# Nanobody mutations against a putative pterin-4-alpha-carbinolamine dehydratase

The target was a putative pterin-4-alpha-carbinolamine dehydratase from Alphaproteobacteria.

Target sequence: MPDIAAAMLQGWSAQTGPREALSKTFTFASFADAIQWMVQIAAEADRLDHHPEWFNVYDRVEVCLTTHDAGGVTTLDLALARFMDAAFSK

Starting nanobody, numbered sequentially along the chain: QVQLVESGGGLVQAGGSLRLSCGASGTDSTIWDMGWYRQASGKQRELVASISPLRVTNYADSVKGRFTISRDNAKNTVYLQMNSLKPEDTAVYYCKAEIYEDKKGIDYWGQGTQVTVSS

Computed backbone of the complex, before any changes:
């Protein structure tokens, strides 16, 4: 899939089981930077009505993107992945 | 004090199975990645399998399809189910965990457990 391949070039890993998903860990300079980024993502997730599974400890956020109703990765997951990458680059 | 304690090693015939366990004790801090490494006599230590907090896994090519890593975050325990064992899997297996203590991820290692696969 071209869109999944593009995400993998940006550092996302594709998982095939037990459910198809994309995962990536983002590392920030500080806890405050990580939280600020997460708040920015939360606003977009609410706008899309599509939310990540994620886990934060201090300067790291592990993200897992999947669509439960679809049993795998959809265009919503890819859209959120692109937004996360763009927000992280700023 | 953090301790990683491996168990489940031993001697097994080729084609057999073993299940390794590793429990982390002495901490109530967040454990990031957990995993298994192995070192055969005269060789460098190599990654066998790792598993992230959200259960994202990585496997060495030599064990894919035969080994399965899993974790129980409530028990701070990582497991390695080893099936279809080969003599080439003979090594000391080490548990590793990255544990966050006061803003810093620190790598901890177990003492190792011997796995010997006879022909």
């Amino acid at each position: 899939m071209p869109d999944i391949a593009a995400a993998m070039l940006q550092g996302w890993s594709a998982q095939t089981g037990p459910r198809e998903a994309l995962s990536k860990t983002f590392t920030f300079a500080s806890f405050a930077d990580a939280i600020q980024w997460m708040v920015q993502i939360a606003a977009e997730a609410d706008r899309l009505d599509h939310h990540p599974e994620w886990f934060n400890v201090y300067d790291r956020v592990e993200v897992c993107l999947t669509t439960h109703d679809a049993g795998g990765v959809t265009t919503l997951d890819l859209a959120l992945a692109r937004f996360m990458d763009a927000a992280f680059s700023k | 004090q953090v301790q990683l304690v491996e168990s489940g090693g031993g001697l097994v015939q080729a084609g057999g199975s073993l299940r390794l366990s590793c429990g982390a004790s002495g901490t109530d801090s967040t454990i990031w990645d957990m995993g298994w490494y192995r070192q055969a006599s005269g060789k460098q230590r190599e990654l066998v399998a790792s598993i992230s907090p959200l259960r994202v896994t990585n496997y060495a090519d030599s064990v894919k399809g035969r080994f399965t890593i899993s974790r129980d975050n409530a028990k701070n325990t990582v497991y390695l189910q080893m099936n279809s064992l080969k003599p080439e899997d003979t090594a000391v297996y080490y548990c590793k965990a990255e544990i966050y203590e006061d803003k810093k991820g620190i790598d901890y290692w177990g003492q190792g457990t011997q796995v010997t696969v006879s022909s």

All structures and binding effects described here were predicted by computation rather than measured in a laboratory.

## Design 1: S to L at position 52, L to M at 54, V to F at 56

These three CDR2 mutations sent computed binding far down, and no reliable pose emerged. In the starting nanobody, S52 hydrogen-bonded to target E62. L54 lay against target W54, F55 and E62, with a backbone hydrogen bond to E62, while V56 rested on target Q15 and S23. Leucine cannot replace a serine hydroxyl and phenylalanine needs more room than valine, but no single mutation could be blamed. The starting nanobody remained the running best.

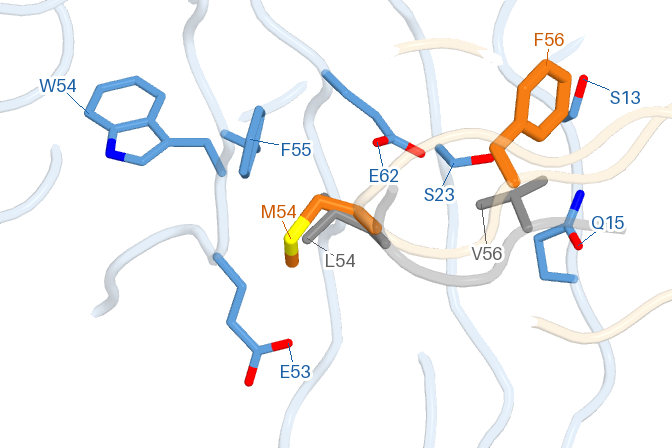
L to M at 54 and V to F at 56 near target Q15, S23, W54, F55 and E62, with old side chains gray, new ones orange and target residues blue. Dashes in these pictures mark polar contacts in a single prediction; the text goes by what most predictions agree on, which may be fewer bonds.

## Design 2: D to H at position 102

Histidine at this CDR3 position left computed binding essentially unchanged. Neither it nor the aspartate made steady contact with the target, which probably explains why removing a negative charge mattered so little. The mutation was not kept.

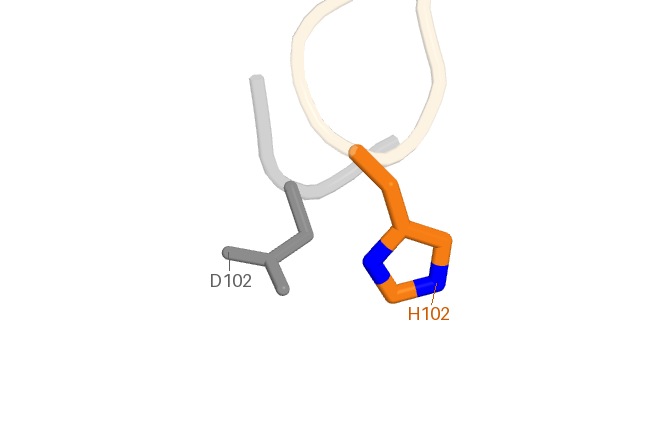
D to H at 102, with no target residue close enough to draw.

## Design 3: T to V at position 30

With valine here in CDR1, the nanobody was about as good a predicted binder as before. Both residues sat against target F55 and V57. Valine has threonine's shape with a methyl in place of the hydroxyl, so extra hydrophobicity apparently bought nothing. T30 stayed.

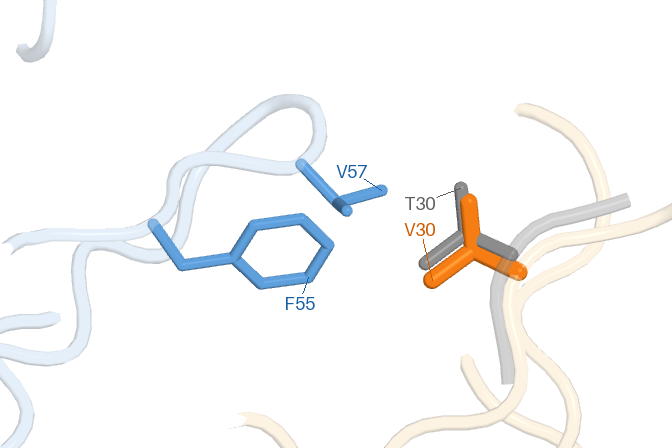
T to V at 30 beside target F55 and V57.

## Design 4: S to D at position 52, L to D at 54, V to I at 56

This CDR2 combination was a far poorer predicted binder and could not be placed with confidence. The two aspartates replaced the residues that contacted target E62, so repulsion between carboxylates was a plausible cause, as was losing leucine's hydrophobic contact with target W54 and F55. The effect of isoleucine, at the position facing target Q15 and S23, could not be separated out. All three were dropped.

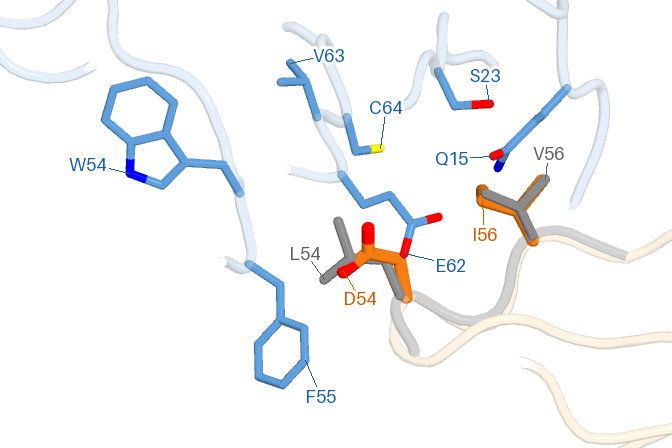
L to D at 54 and V to I at 56, laid onto the earlier design's pose near target Q15, S23, W54, F55 and E62.

## Design 5: Y to Q at position 100

Computed binding went up with glutamine at this CDR3 position. Y100 had leaned on target V57 and R60 and hydrogen-bonded to target D59 and R60. Q100 kept only the V57 contact, and nanobody W32 also lost touch with target E62. The contacts therefore did not explain the gain, although a slimmer, flexible side chain may have been easier to accommodate than the ring. This design became the running best.

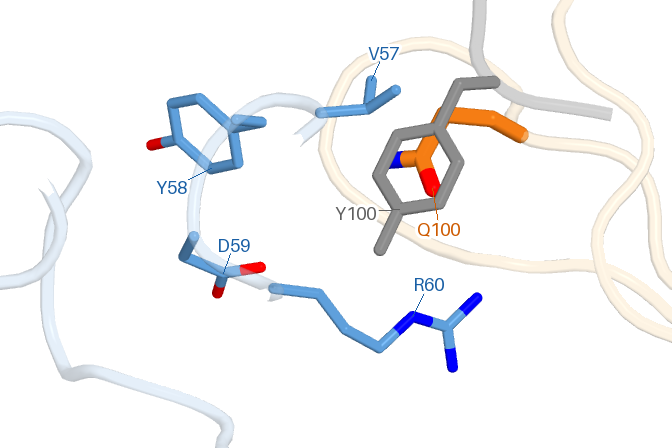
Y to Q at 100 near target V57, Y58, D59 and R60.

## Design 6: W to Y at position 32

Tyrosine in this CDR1 position made a much poorer predicted binder. It touched the same target residues as tryptophan, F55, V57 and R60, so no lost partner accounted for the drop. The larger indole may have covered the hydrophobic pair and the arginine more fully than a single ring could. W32 was retained.

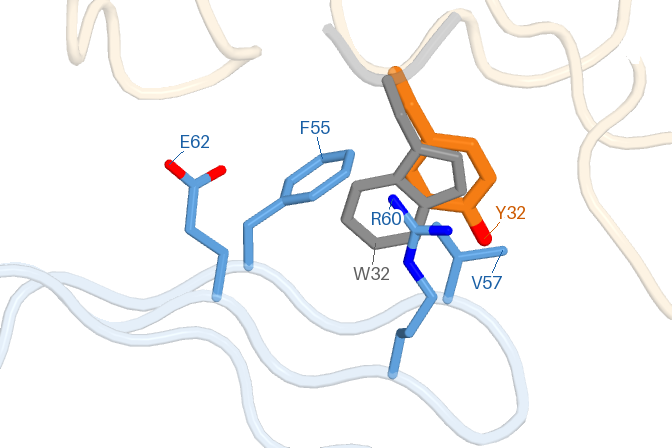
W to Y at 32 among target F55, V57, R60 and E62.

## Design 7: E to I at position 98

Computed binding fell steeply on this CDR3 mutation, leaving no dependable pose. E98 had formed a salt bridge with target R60, and isoleucine offers an arginine neither a countercharge nor a hydrogen-bond acceptor. Since nothing else changed, the result suggested that this ion pair helped anchor the complex. The glutamate stayed.

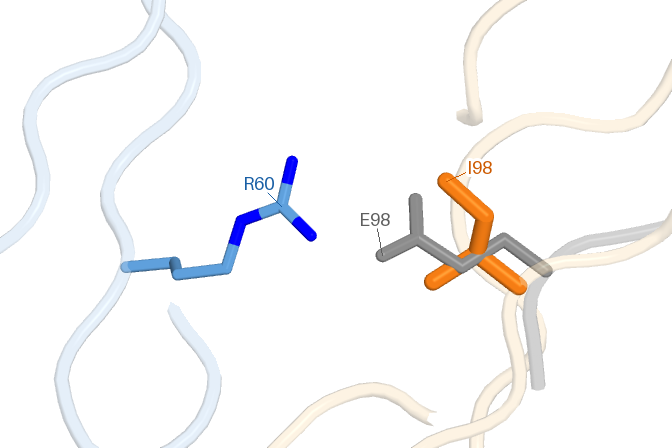
E to I at 98 next to target R60.

## Design 8: T to I at position 30, W to F at 32, K to Y at 103

Together these gave a far poorer predicted binder with no settled position on the target. T30 and W32 in CDR1 had shared target F55 and V57, with W32 also reaching R60, while K103 in CDR3 lay against target Y58. Shrinking the tryptophan was a reasonable suspect given design 6, but the two bulkier replacements could also have contributed. None was kept.

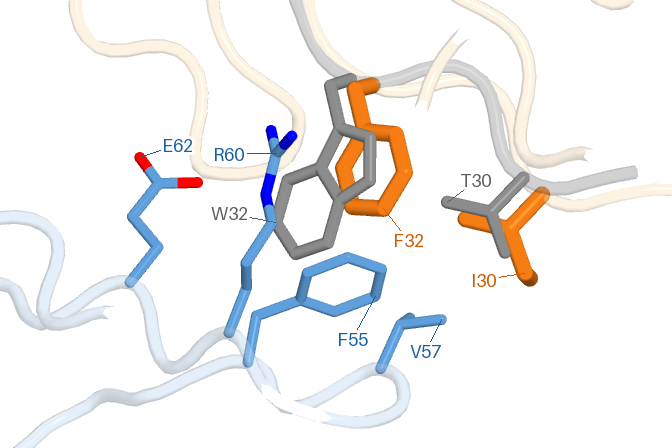
W to F at 32 and T to I at 30 near target F55, V57, R60 and E62.

## Design 9: S to L at position 52, T to I at 57, E to S at 98

Computed binding dropped sharply with this trio, and the pose was uncertain. It removed both the S52 hydroxyl that bonded to target E62 and the E98 charge that paired with target R60. Nanobody T57, in CDR2, had a backbone hydrogen bond to target Q15, which isoleucine could in principle keep. The two lost polar groups were thus the likelier causes, though neither was isolated. The running best stood.

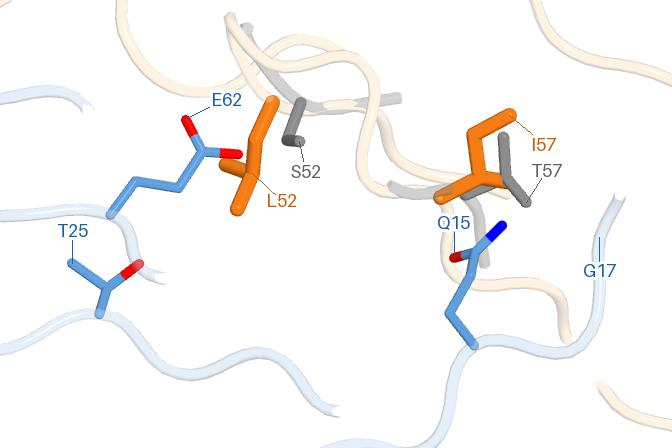
S to L at 52 and T to I at 57 near target Q15, G17, T25 and E62.

## Design 10: V to M at position 56

Methionine at this CDR2 position made the nanobody a better predicted binder. It preserved valine's contacts with target Q15 and S23 and extended to target C64. A longer, unbranched side chain can follow the face of a sheet, and its thioether suits a cysteine neighbor, so the added reach plausibly explained the gain. The design with M56 and Q100 became the running best.

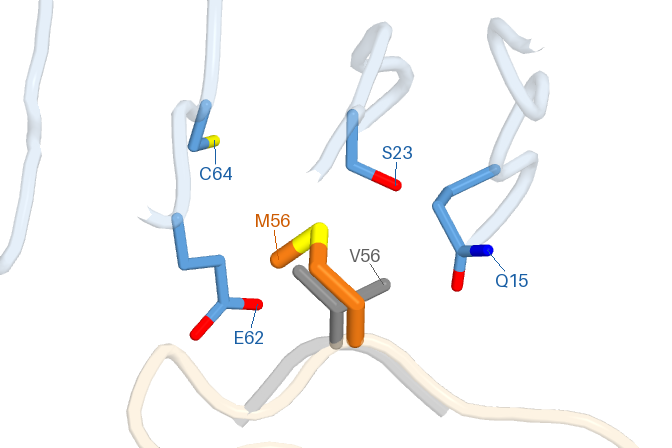
V to M at 56 beside target Q15, S23, E62 and C64.

## Design 11: S to G at position 52, L to I at 54, T to S at 57

Computed binding went down a long way with these CDR2 mutations. G52 only grazed target E62, where serine had made a hydrogen bond. I54 still met target F55 and E62 but lost target W54 and the backbone bond to E62. S57 kept threonine's hydrogen bonding to target Q15.

Nanobody P53 now touched target E62, and nanobody D33 came close to that same carboxylate. Lost hydrogen bonds and like-charge repulsion may both have hurt, and the set was discarded.

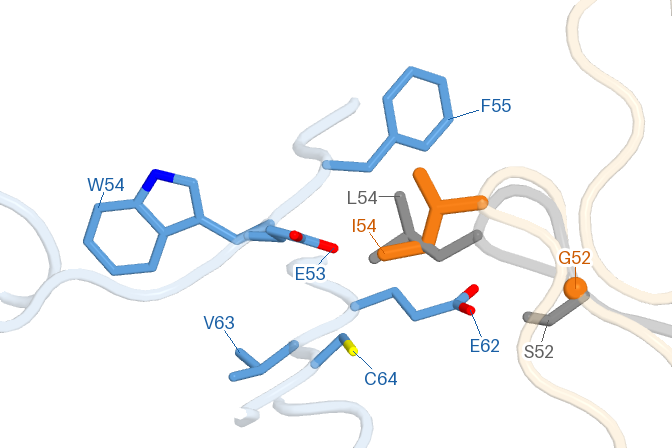
L to I at 54 and S to G at 52 near target W54, F55, E62 and V63.

## Design 12: L to I at position 54

On its own, this mutation produced a much poorer predicted binder, with no trustworthy pose. Isoleucine matches leucine in size but branches next to the backbone. That may have disturbed both the fit against target W54 and F55 and the main-chain bond to target E62, consistent with the contacts lost in design 11. L54 remained.

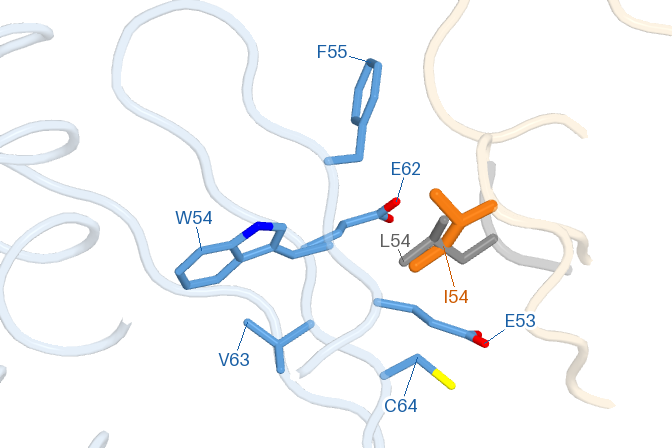
L to I at 54 near target W54, F55, E62 and V63.

## Design 13: D to H at position 102

Repeated with M56 and Q100 in place, the mutation left computed binding about level. Again neither side chain engaged the target consistently, and the running best kept D102.

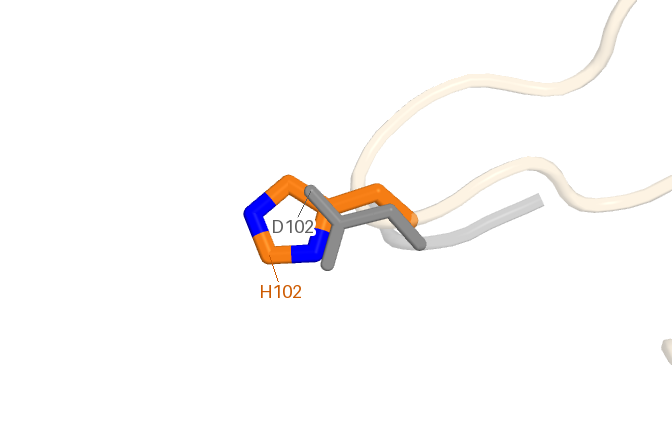
D to H at 102, with no target residue near enough to be shown.

## Design 14: W to Y at position 32

In the newer background, tyrosine drove computed binding far down. This time it held only target R60 and lost tryptophan's contacts with target F55 and V57. Both tyrosine designs fitted the idea that this patch needed the broader ring system, so W32 stayed.

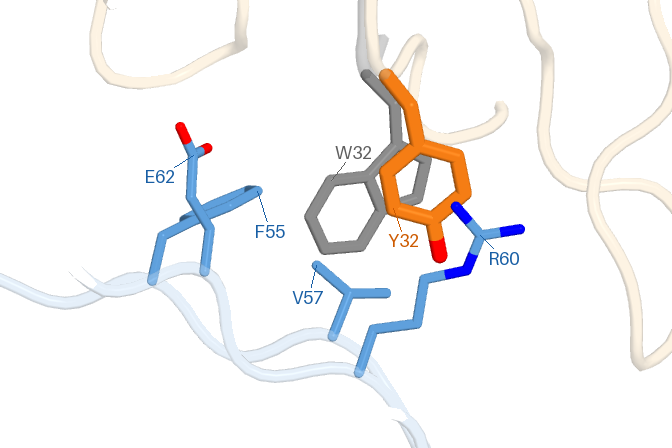
W to Y at 32 near target F55, V57, R60 and E62.

## Design 15: S to R at position 52, M to R at 56, E to Q at 98

The result was a far poorer predicted binder whose placement was unresolved. Arginine at 52 might seem a natural partner for target E62, but it is much larger than the serine that bonded there. The second arginine put a charge where methionine had met target Q15, S23 and C64, and glutamine neutralized the partner of target R60. Any of these could have been responsible, and none was carried forward.

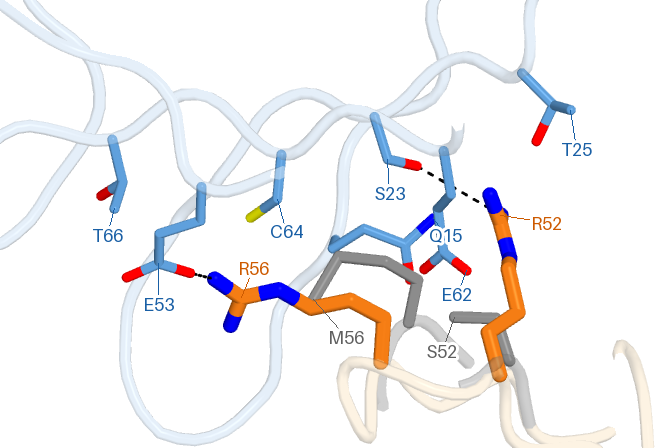
M to R at 56 and S to R at 52 near target Q15, S23, E62 and C64.

## Design 16: T to N at position 30, D to H at 102, G to A at 105

With these three mutations, computed binding went up. N30 in CDR1 rested on target F55 and V57, as threonine had. In CDR3, where D102 and G105 had made no steady contact, H102 brushed target Y58 and A105 brushed target R60.

Such light contacts hardly explained the gain. Alanine may have stiffened the loop, and histidine alone had twice made little difference, but no one mutation could be credited. All three entered the running best.

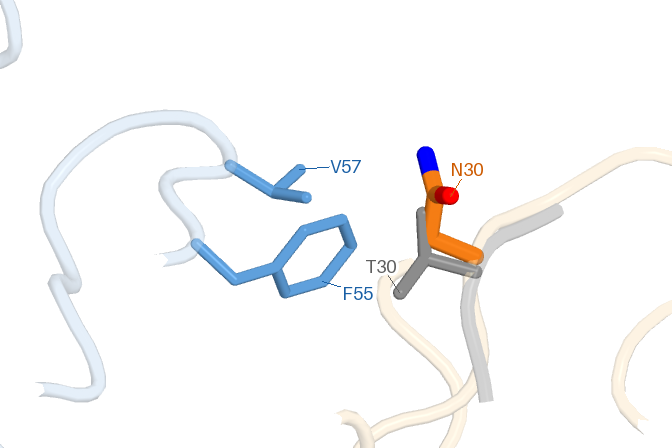
T to N at 30 beside target F55 and V57.

## The resulting nanobody

Design 16 was the best overall, carrying N30, M56, Q100, H102 and A105. It was a far better predicted binder than the starting nanobody, although its modelled interface was only moderately confident.

Final sequence: QVQLVESGGGLVQAGGSLRLSCGASGTDSNIWDMGWYRQASGKQRELVASISPLRMTNYADSVKGRFTISRDNAKNTVYLQMNSLKPEDTAVYYCKAEIQEHKKAIDYWGQGTQVTVSS

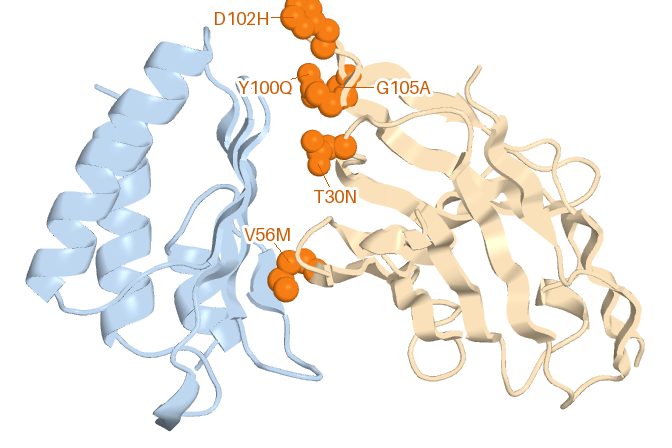
The whole final complex, with the target pale blue, the nanobody pale orange and side chains that differ from the start as orange spheres.

## What this target wants from a binder

The predictions favored a nanobody that covered the strand residues F55 and V57 of the target while giving its R60 and E62 suitable polar partners. Single mutations pointed most clearly to three nanobody positions: a broad tryptophan at 32 over target F55, V57 and R60; a leucine at 54 against target W54, F55 and V63, with its backbone bonded to E62; and a glutamate at 98 paired with target R60. A small hydroxyl at 52 also appeared to suit target E62, though serine was only ever replaced alongside other mutations.

Around that core, the predictions preferred a long, flexible methionine at 56, reaching target C64, and glutamine over tyrosine at 100. Nanobody P53, T57 and K103 added contacts with target F55, Q15 and Y58 respectively. Position 30 accepted threonine, valine or asparagine, and 102 was tolerant of histidine.

The predictions argued against a smaller ring at 32, isoleucine at 54 and loss of the charge at 98. With less certainty, they also disfavored bulky residues at 52 and acidic side chains near target E62.